Designing a minibinder against RlpA

A histidine sits in a loop of our target, just past a strand that carries an isoleucine and a phenylalanine. The protein is RlpA, a probable endolytic peptidoglycan transglycosylase from Bacteroidota, and the binder is a 69-residue helical miniprotein. Every structure and outcome here is a computed prediction, with no measurement behind it.

Target sequence: MRLMILTTCIVLSGMCANAQSSKAIKLVDDFKKGIASFYHDKFEGRKTATGEVFDNDKYTAACNTLKLGSYVKVTNTSNGEVVYVRINDRMAKSNNRLIDLASVAAKKLRFQEKGVAKVKVEVVDVEEGKFGIMAQNGKLTPERKNEL

Starting binder: SELEFLENVYKSAYKEYKEVVKTYKKLARKAKREGTEKAKRKAEAWRKMAINEARGLKELKKMIREAEQ

In silico complex, binder last:
């Protein structure tokens, strides 16, 4: 409701203002901390907020505070494990978690047995996000230029 | 505050857990009536979901206790 009021009242000027504010925050400290969980199997095959079919084997996530299509780096702050995912879904408004991950991402962060984790979420460039997801899929060896 | 945030996460997770348990109980009764493998597998999947939700609640309680320090 409040998000709809922002978009309808000012013709996306609220989003423009948020983007300008995000640029300033990004220069100083551009991350969010919160609780992550993961999708239950009951959501397999349901459509996400972007209209995609949810797949627990794809590196995607639900988040209410980031734009759909954003790429993020998620860090499990307890163990230092990292995963890249694309935001393609929303959670119920009453859900106070920061992010819900596909099971493959929760497995990579090594918190499935606990059910939840404290995480840091950082928005990354599309190129970094796509590369990170490709590397996580295990069929592509990223070329390295660190020896040049 | 971090404590207020964690308590809000716990409250919503607890509500979600109760709904999963309620659904499991309905599916378990249906599986007992029908006796089919399909009905039994569906009930067992929801039982596993309830167990996973309970693990998350336990971990959140731990985080809340640590934040109260």
């Amino acid at each position: 409701m409040r998000l709809m009021i922002l978009t309808t009242c000012i013709v996306l000027s609220g989003m423009c203002a948020n983007a300008q504010s995000s640029k300033a925050i990004k220069l100083v400290d551009d991350f969010k901390k919160g609780i992550a969980s993961f999708y239950h199997d009951k959501f397999e095959g349901r459509k996400t907020a972007t209209g995609e079919v949810f797949d627990n084997d794809k590196y995607t996530a639900a988040c209410n505070t980031l734009k759909l299509g954003s790429y993020v780096k998620v860090t499990n702050t307890s163990n230092g494990e990292v995963v890249y995912v694309r935001i393609n879904d929303r959670m119920a408004k009453s859900n106070n978690r920061l992010i819900d991950l596909a099971s493959v991402a929760a497995k990579k962060l090594r918190f499935q047995e606990k059910g939840v984790a404290k995480v840091k979420v950082e928005v990354v460039d599309v190129e970094e996000g796509k590369f990170g997801i490709m590397a996580q899929n295990g069929k592509l060896t990223p070329e390295r230029k660190n020896e040049l | 505050s971090e404590l207020e945030f964690l308590e809000n996460v716990y409250k919503s997770a607890y509500k979600e857990y109760k709904e999963v348990v309620k659904t499991y109980k309905k599916l378990a009764r249906k599986a007992k009536r029908e006796g089919t493998e399909k009905a039994k597998r569906k009930a067992e999947a929801w039982r596993k979901m309830a167990i996973n939700e309970a693990r998350g609640l336990k971990e959140l309680k731990k985080m809340i206790r640590e934040a109260e320090q």

At the outset, the binder's first helix lies against the target's Ile35 and Asn96, with salt bridges to Lys118 and Arg97. Its second helix runs from the target's His40 to Lys114, Val116 and Ile35. Mutations are always in the binder, and each mutant is compared with the baseline, the best design so far.

1. With Glu16Ile + Leu60Phe, the modelled interface deteriorates sharply. In the baseline, Glu16 forms a salt bridge with the target's Arg97, and Leu60 rests on its Ile35 and Val116. The mutant has no reliable pose. Losing the charge or crowding the hydrophobic patch could each be responsible.

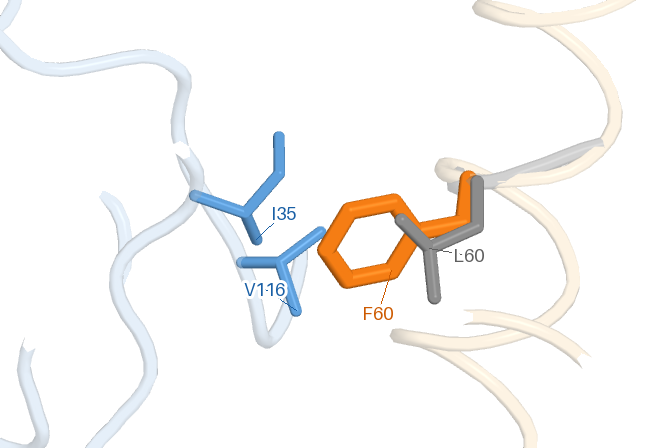
Leu60Phe, laid onto the earlier pose beside Ile35 and Val116, with the old side chain gray, the new one orange and target residues blue. In every panel, a dashed line is a polar contact in that particular model; some don't hold up in repeat predictions, and the text doesn't count them.

2. Glu53Arg also makes the modelled interface deteriorate badly. Glu53 lies against the target's His40 and hydrogen-bonds to it, whereas the mutant cannot be placed with confidence. Presumably, in these surroundings, a longer, positive side chain cannot make up for that contact.

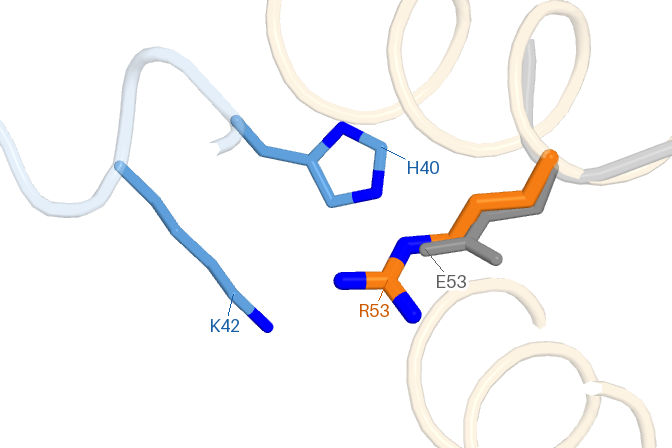
Glu53Arg, laid onto the earlier pose near the target's His40 and Lys42.

3. Leu6Tyr + Leu60Val brings another steep deterioration in the model. Both leucines touch the target's Ile35, and without them no dependable pose emerges. Tyrosine may be too bulky or valine too short; the pair cannot tell us which.

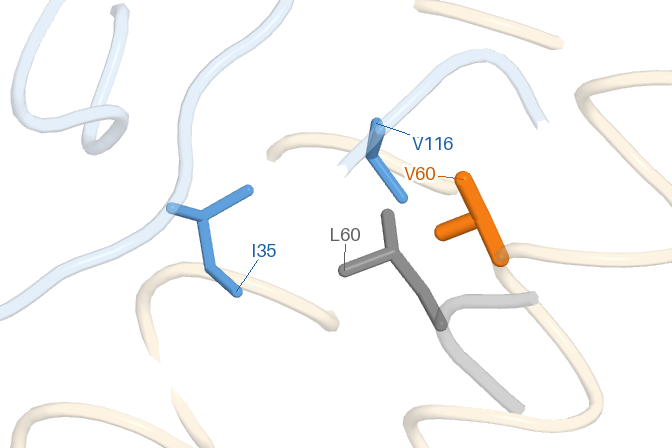
Leu60Val, laid onto the earlier pose beside the target's Ile35 and Val116.

4. Ser12Phe leaves the modelled interface about level. Serine only grazes the target's loop from Ser94 to Asn96, while phenylalanine settles against Ser94, Asn95 and Arg97. However, the binder's Asn8 loses its backbone hydrogen bond to the target's Asn96, so gain and loss may cancel. The starting design remains our baseline.

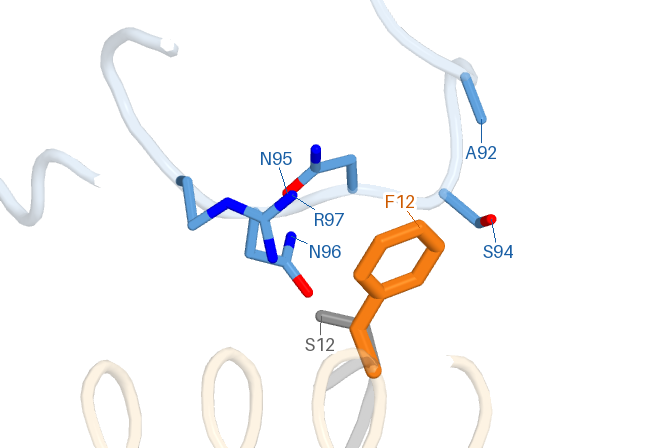
Ser12Phe with the target's loop from Ser94 to Arg97.

5. For Asn8His + Ser12Asn, the modelled interface deteriorates. Asn8 has both packing and a hydrogen bond at the target's Asn96, and Ser12 skims the same loop. Larger side chains might fit awkwardly here, but the mutant's pose is too uncertain to say.

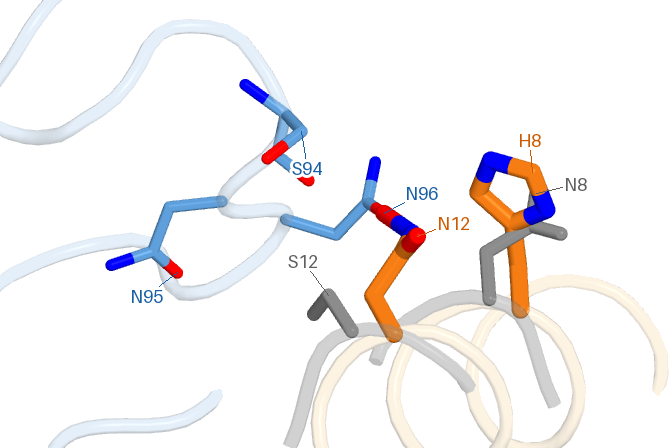
Asn8His + Ser12Asn near the target's Ser94, Asn95 and Asn96.

6. Val20Tyr improves the modelled interface and becomes the baseline. Valine hardly reaches the target's Lys42, while tyrosine extends to His40 and lies against it. An aromatic ring is a natural partner for histidine, and that extra reach plausibly explains the gain.

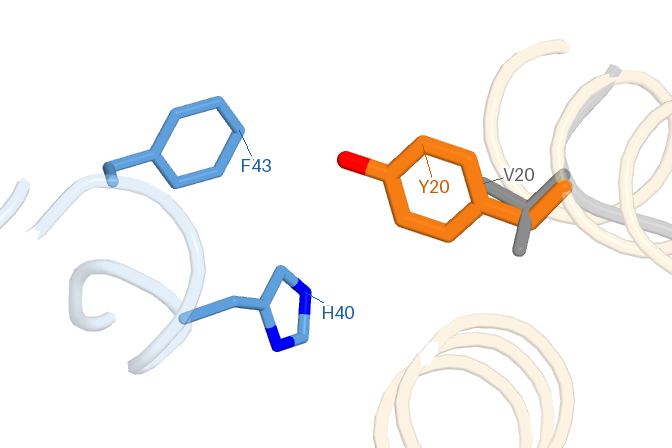
Val20Tyr near the target's His40 and Phe43, with the old binder laid onto the new pose.

7. After Ser1His + Phe5Leu, the modelled interface is essentially unchanged, and the baseline stays. Position 1 has no lasting contact either way. Phe5 covers the target's Gly34 and Ile35, whereas leucine just brushes Gly34. Small shifts may compensate: the binder's Met63 trades Ile35 for Val116, and its Val9 reaches Arg97.

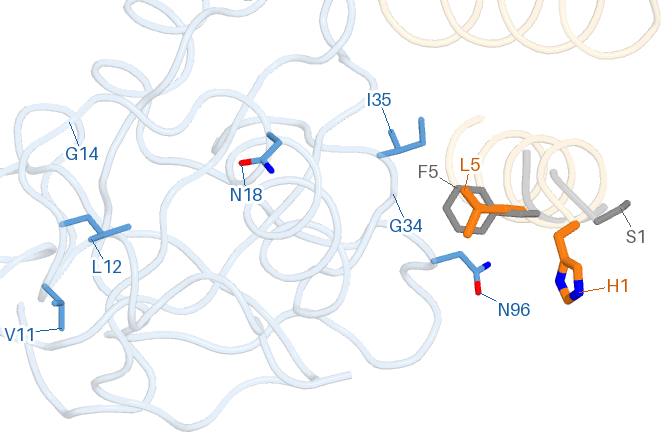
Ser1His + Phe5Leu, with target residues including Gly34, Ile35 and Asn96.

8. The mutant Ser1Leu + Leu6Ala shows a deterioration of the modelled interface. Position 1 still makes no stable contact, and alanine gives up the hold that Leu6 has on the target's Ile35. That loss is the likelier cause, despite added packing by the binder's Asn8 and Val9.

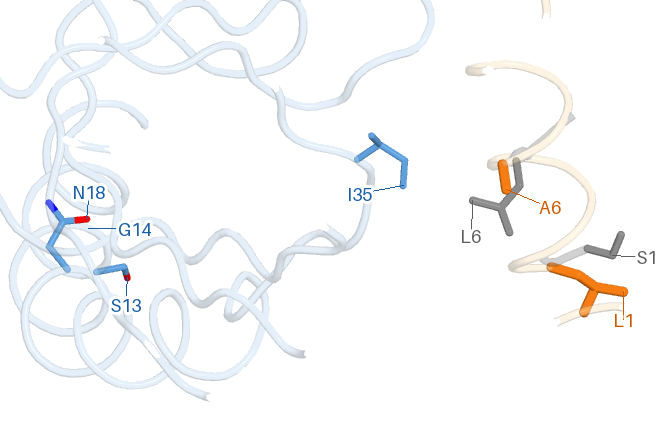
Ser1Leu + Leu6Ala, with the target's Ser13, Gly14, Asn18 and Ile35.

9. Under Glu59Tyr, the modelled interface deteriorates. Glutamate lies across the target's Lys114 and Val116; tyrosine keeps Lys114, even hydrogen-bonding to it, but lets go of Val116. The new bond apparently does not repay the lost packing and the loss of a negative charge beside a lysine.

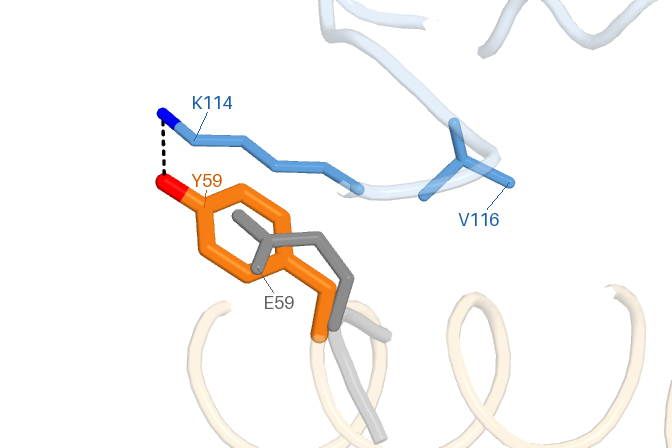
Glu59Tyr beside the target's Lys114 and Val116.

10. Phe5Val + Asn52Phe makes little difference to the modelled interface and is not kept. Valine loses contact with the target's Gly34 and Ile35, and the binder's Met63 also slips off Ile35. Meanwhile Phe52 meets the target's Phe38 and His40, where asparagine only grazes His40. A gain at one end may be hiding a loss at the other.

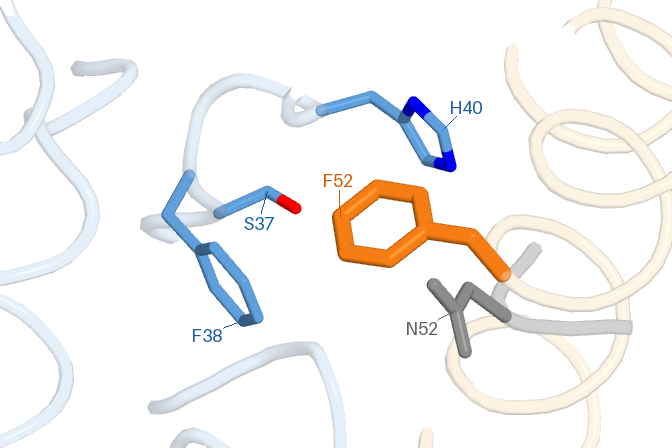
Asn52Phe beside the target's Ser37, Phe38 and His40.

11. With Asn52Ile + Glu53Arg, the modelled interface improves, and both mutations enter the baseline. Isoleucine gives the target's Phe38 a hydrophobic partner. Arg53 exchanges glutamate's bond to His40 for hydrogen bonds to the target's Ser37 and the backbone of Phe38, although it sits near the positive Arg97. Recall that Glu53Arg alone fares badly in mutant 2. Now Ile52 and Tyr20 are both present, and either might supply the anchoring that arginine needs.

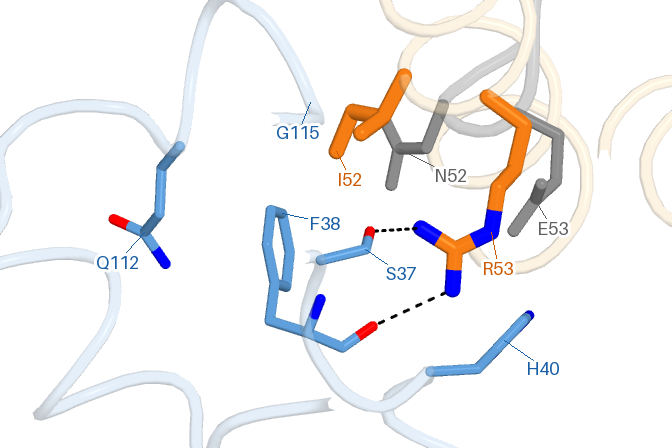
Asn52Ile + Glu53Arg, with target residues including Ser37, Phe38 and His40.

12. Leu6Phe + Leu60Lys causes a severe deterioration in the model, with no trustworthy pose. Once again both leucines on the target's Ile35 are replaced. A charge against that hydrophobic side chain is probably costly, though the larger ring at position 6 may contribute.

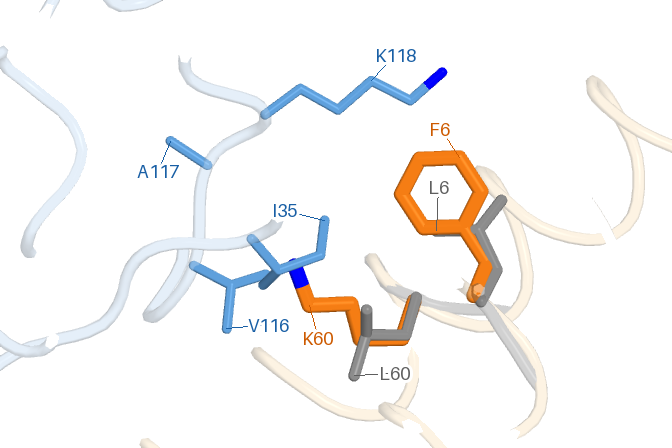
Leu6Phe + Leu60Lys, laid onto the earlier pose near the target's Ile35 and Val116 to Lys118.

13. The single mutation Ser12Val makes the modelled interface deteriorate. Valine presses on the target's Asn95, where serine only skims the loop, and the binder's Asn8 loses its hydrogen bond to Asn96. Ser12Phe loses that bond too without a net cost, so perhaps valine's narrower contact offers less in return. Gains along the second helix keep this explanation tentative.

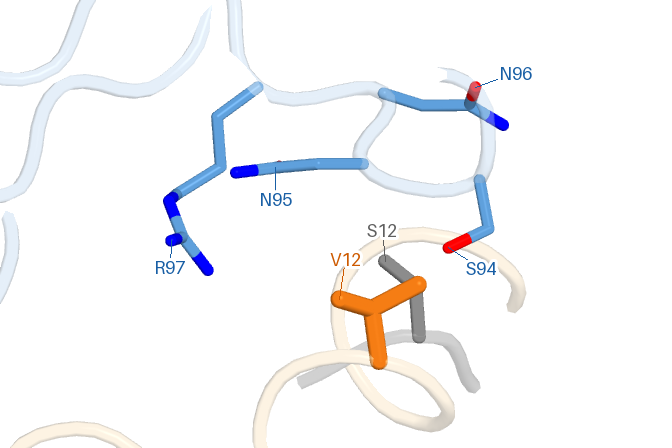
Ser12Val with the target's loop from Ser94 to Arg97.

14. Arg55Lys holds the modelled interface steady, so arginine stays. Both side chains are long and positive, and both make only glancing contact with the target's Glu113 and Lys114.

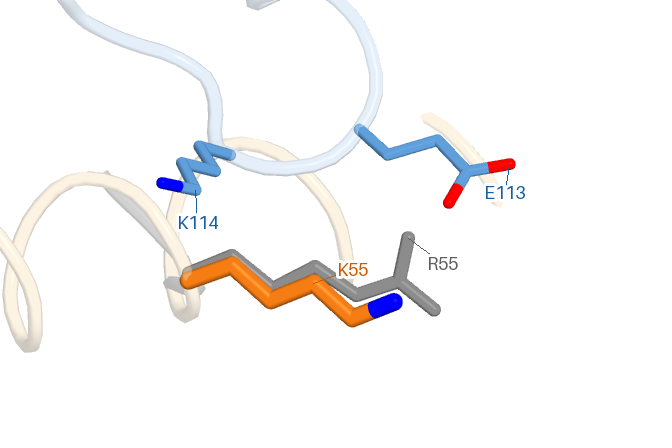
Arg55Lys near the target's Glu113 and Lys114.

15. Lys48Met yields an improvement in the modelled interface and joins the baseline. Neither side chain has a persistent contact with the target, so direct contacts do not explain it. Nearby, the binder's Met49 gains the target's Tyr39, and Arg53 forms a salt bridge with its Asp100. The effect may be indirect, through how the helix sits.

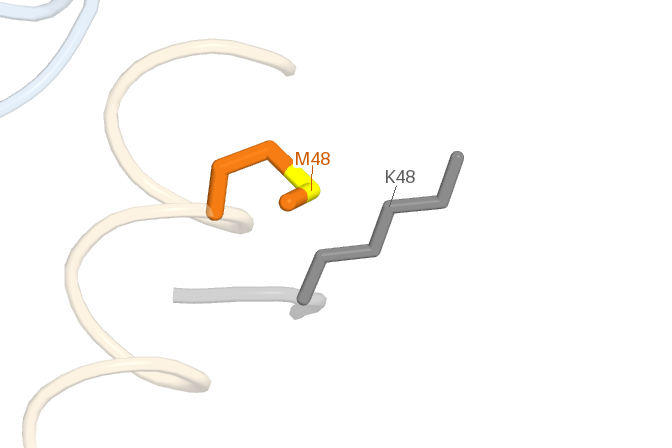
Lys48Met, with no target residue near enough to be drawn.

16. With Arg41Asn + Gly56Tyr, the modelled interface deteriorates drastically, and the pose becomes uncertain. Arg41 scarcely touches the target's Asp41, but Gly56 comes close enough to its Lys114 for a hydrogen bond between the backbones. A tyrosine probably blocks that approach, though neither mutation is tested alone.

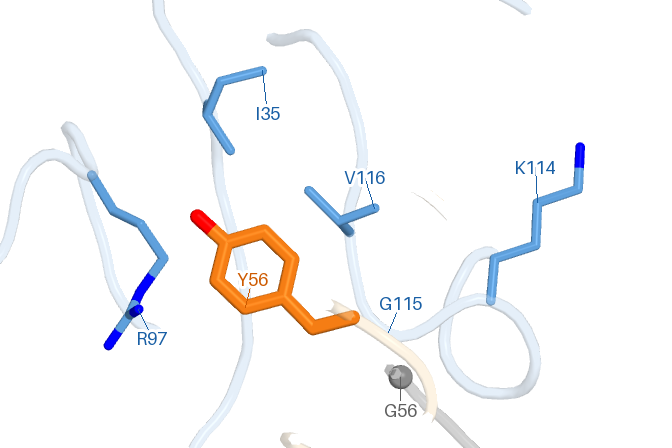
Gly56Tyr, with the target's Ile35, Arg97, Lys114, Gly115 and Val116.

The best design is therefore mutant 15, carrying Val20Tyr + Lys48Met + Asn52Ile + Glu53Arg. Its modelled interface is confidently placed and greatly improved over the start.

Final binder: SELEFLENVYKSAYKEYKEYVKTYKKLARKAKREGTEKAKRKAEAWRMMAIIRARGLKELKKMIREAEQ

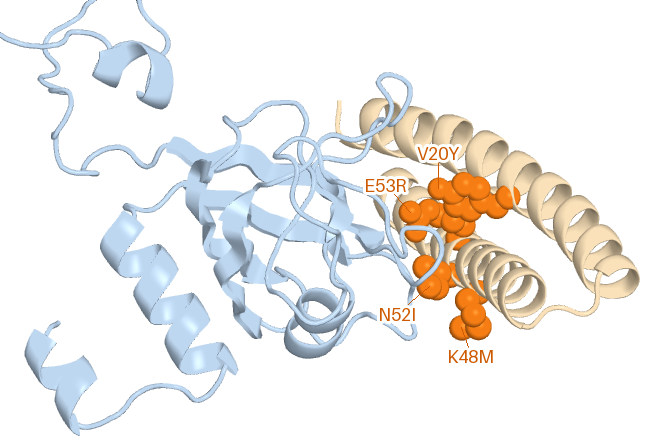
The final complex, with the target pale blue, the binder pale orange and the changed side chains as orange spheres.

So what does this target want? The predictions favor hydrophobic cover for its Ile35 and Val116, with leucines at binder positions 6 and 60, supported by Phe5, Val9 and Met63. At the target's Phe38 and His40, they favor a hydrophobic residue at 52 and, in that company, an arginine at 53 reaching Ser37, the Phe38 backbone and Asp100. Tyrosine at 20 and methionine at 48 also help, although neither shows a firm contact in the final model.

They also favor keeping Gly56 and Glu59 against the target's Lys114, and Asn8 with a small Ser12 at its Asn96 loop. Glu2 and Glu16 retain their salt bridges to the target's Lys118 and Arg97. The changes to avoid are replacing either leucine, adding bulk at 56, tyrosine at 59, valine at 12, and arginine at 53 without its supporting changes. The warnings about the leucines and glycine rest on paired mutations, so they are less certain for any one position.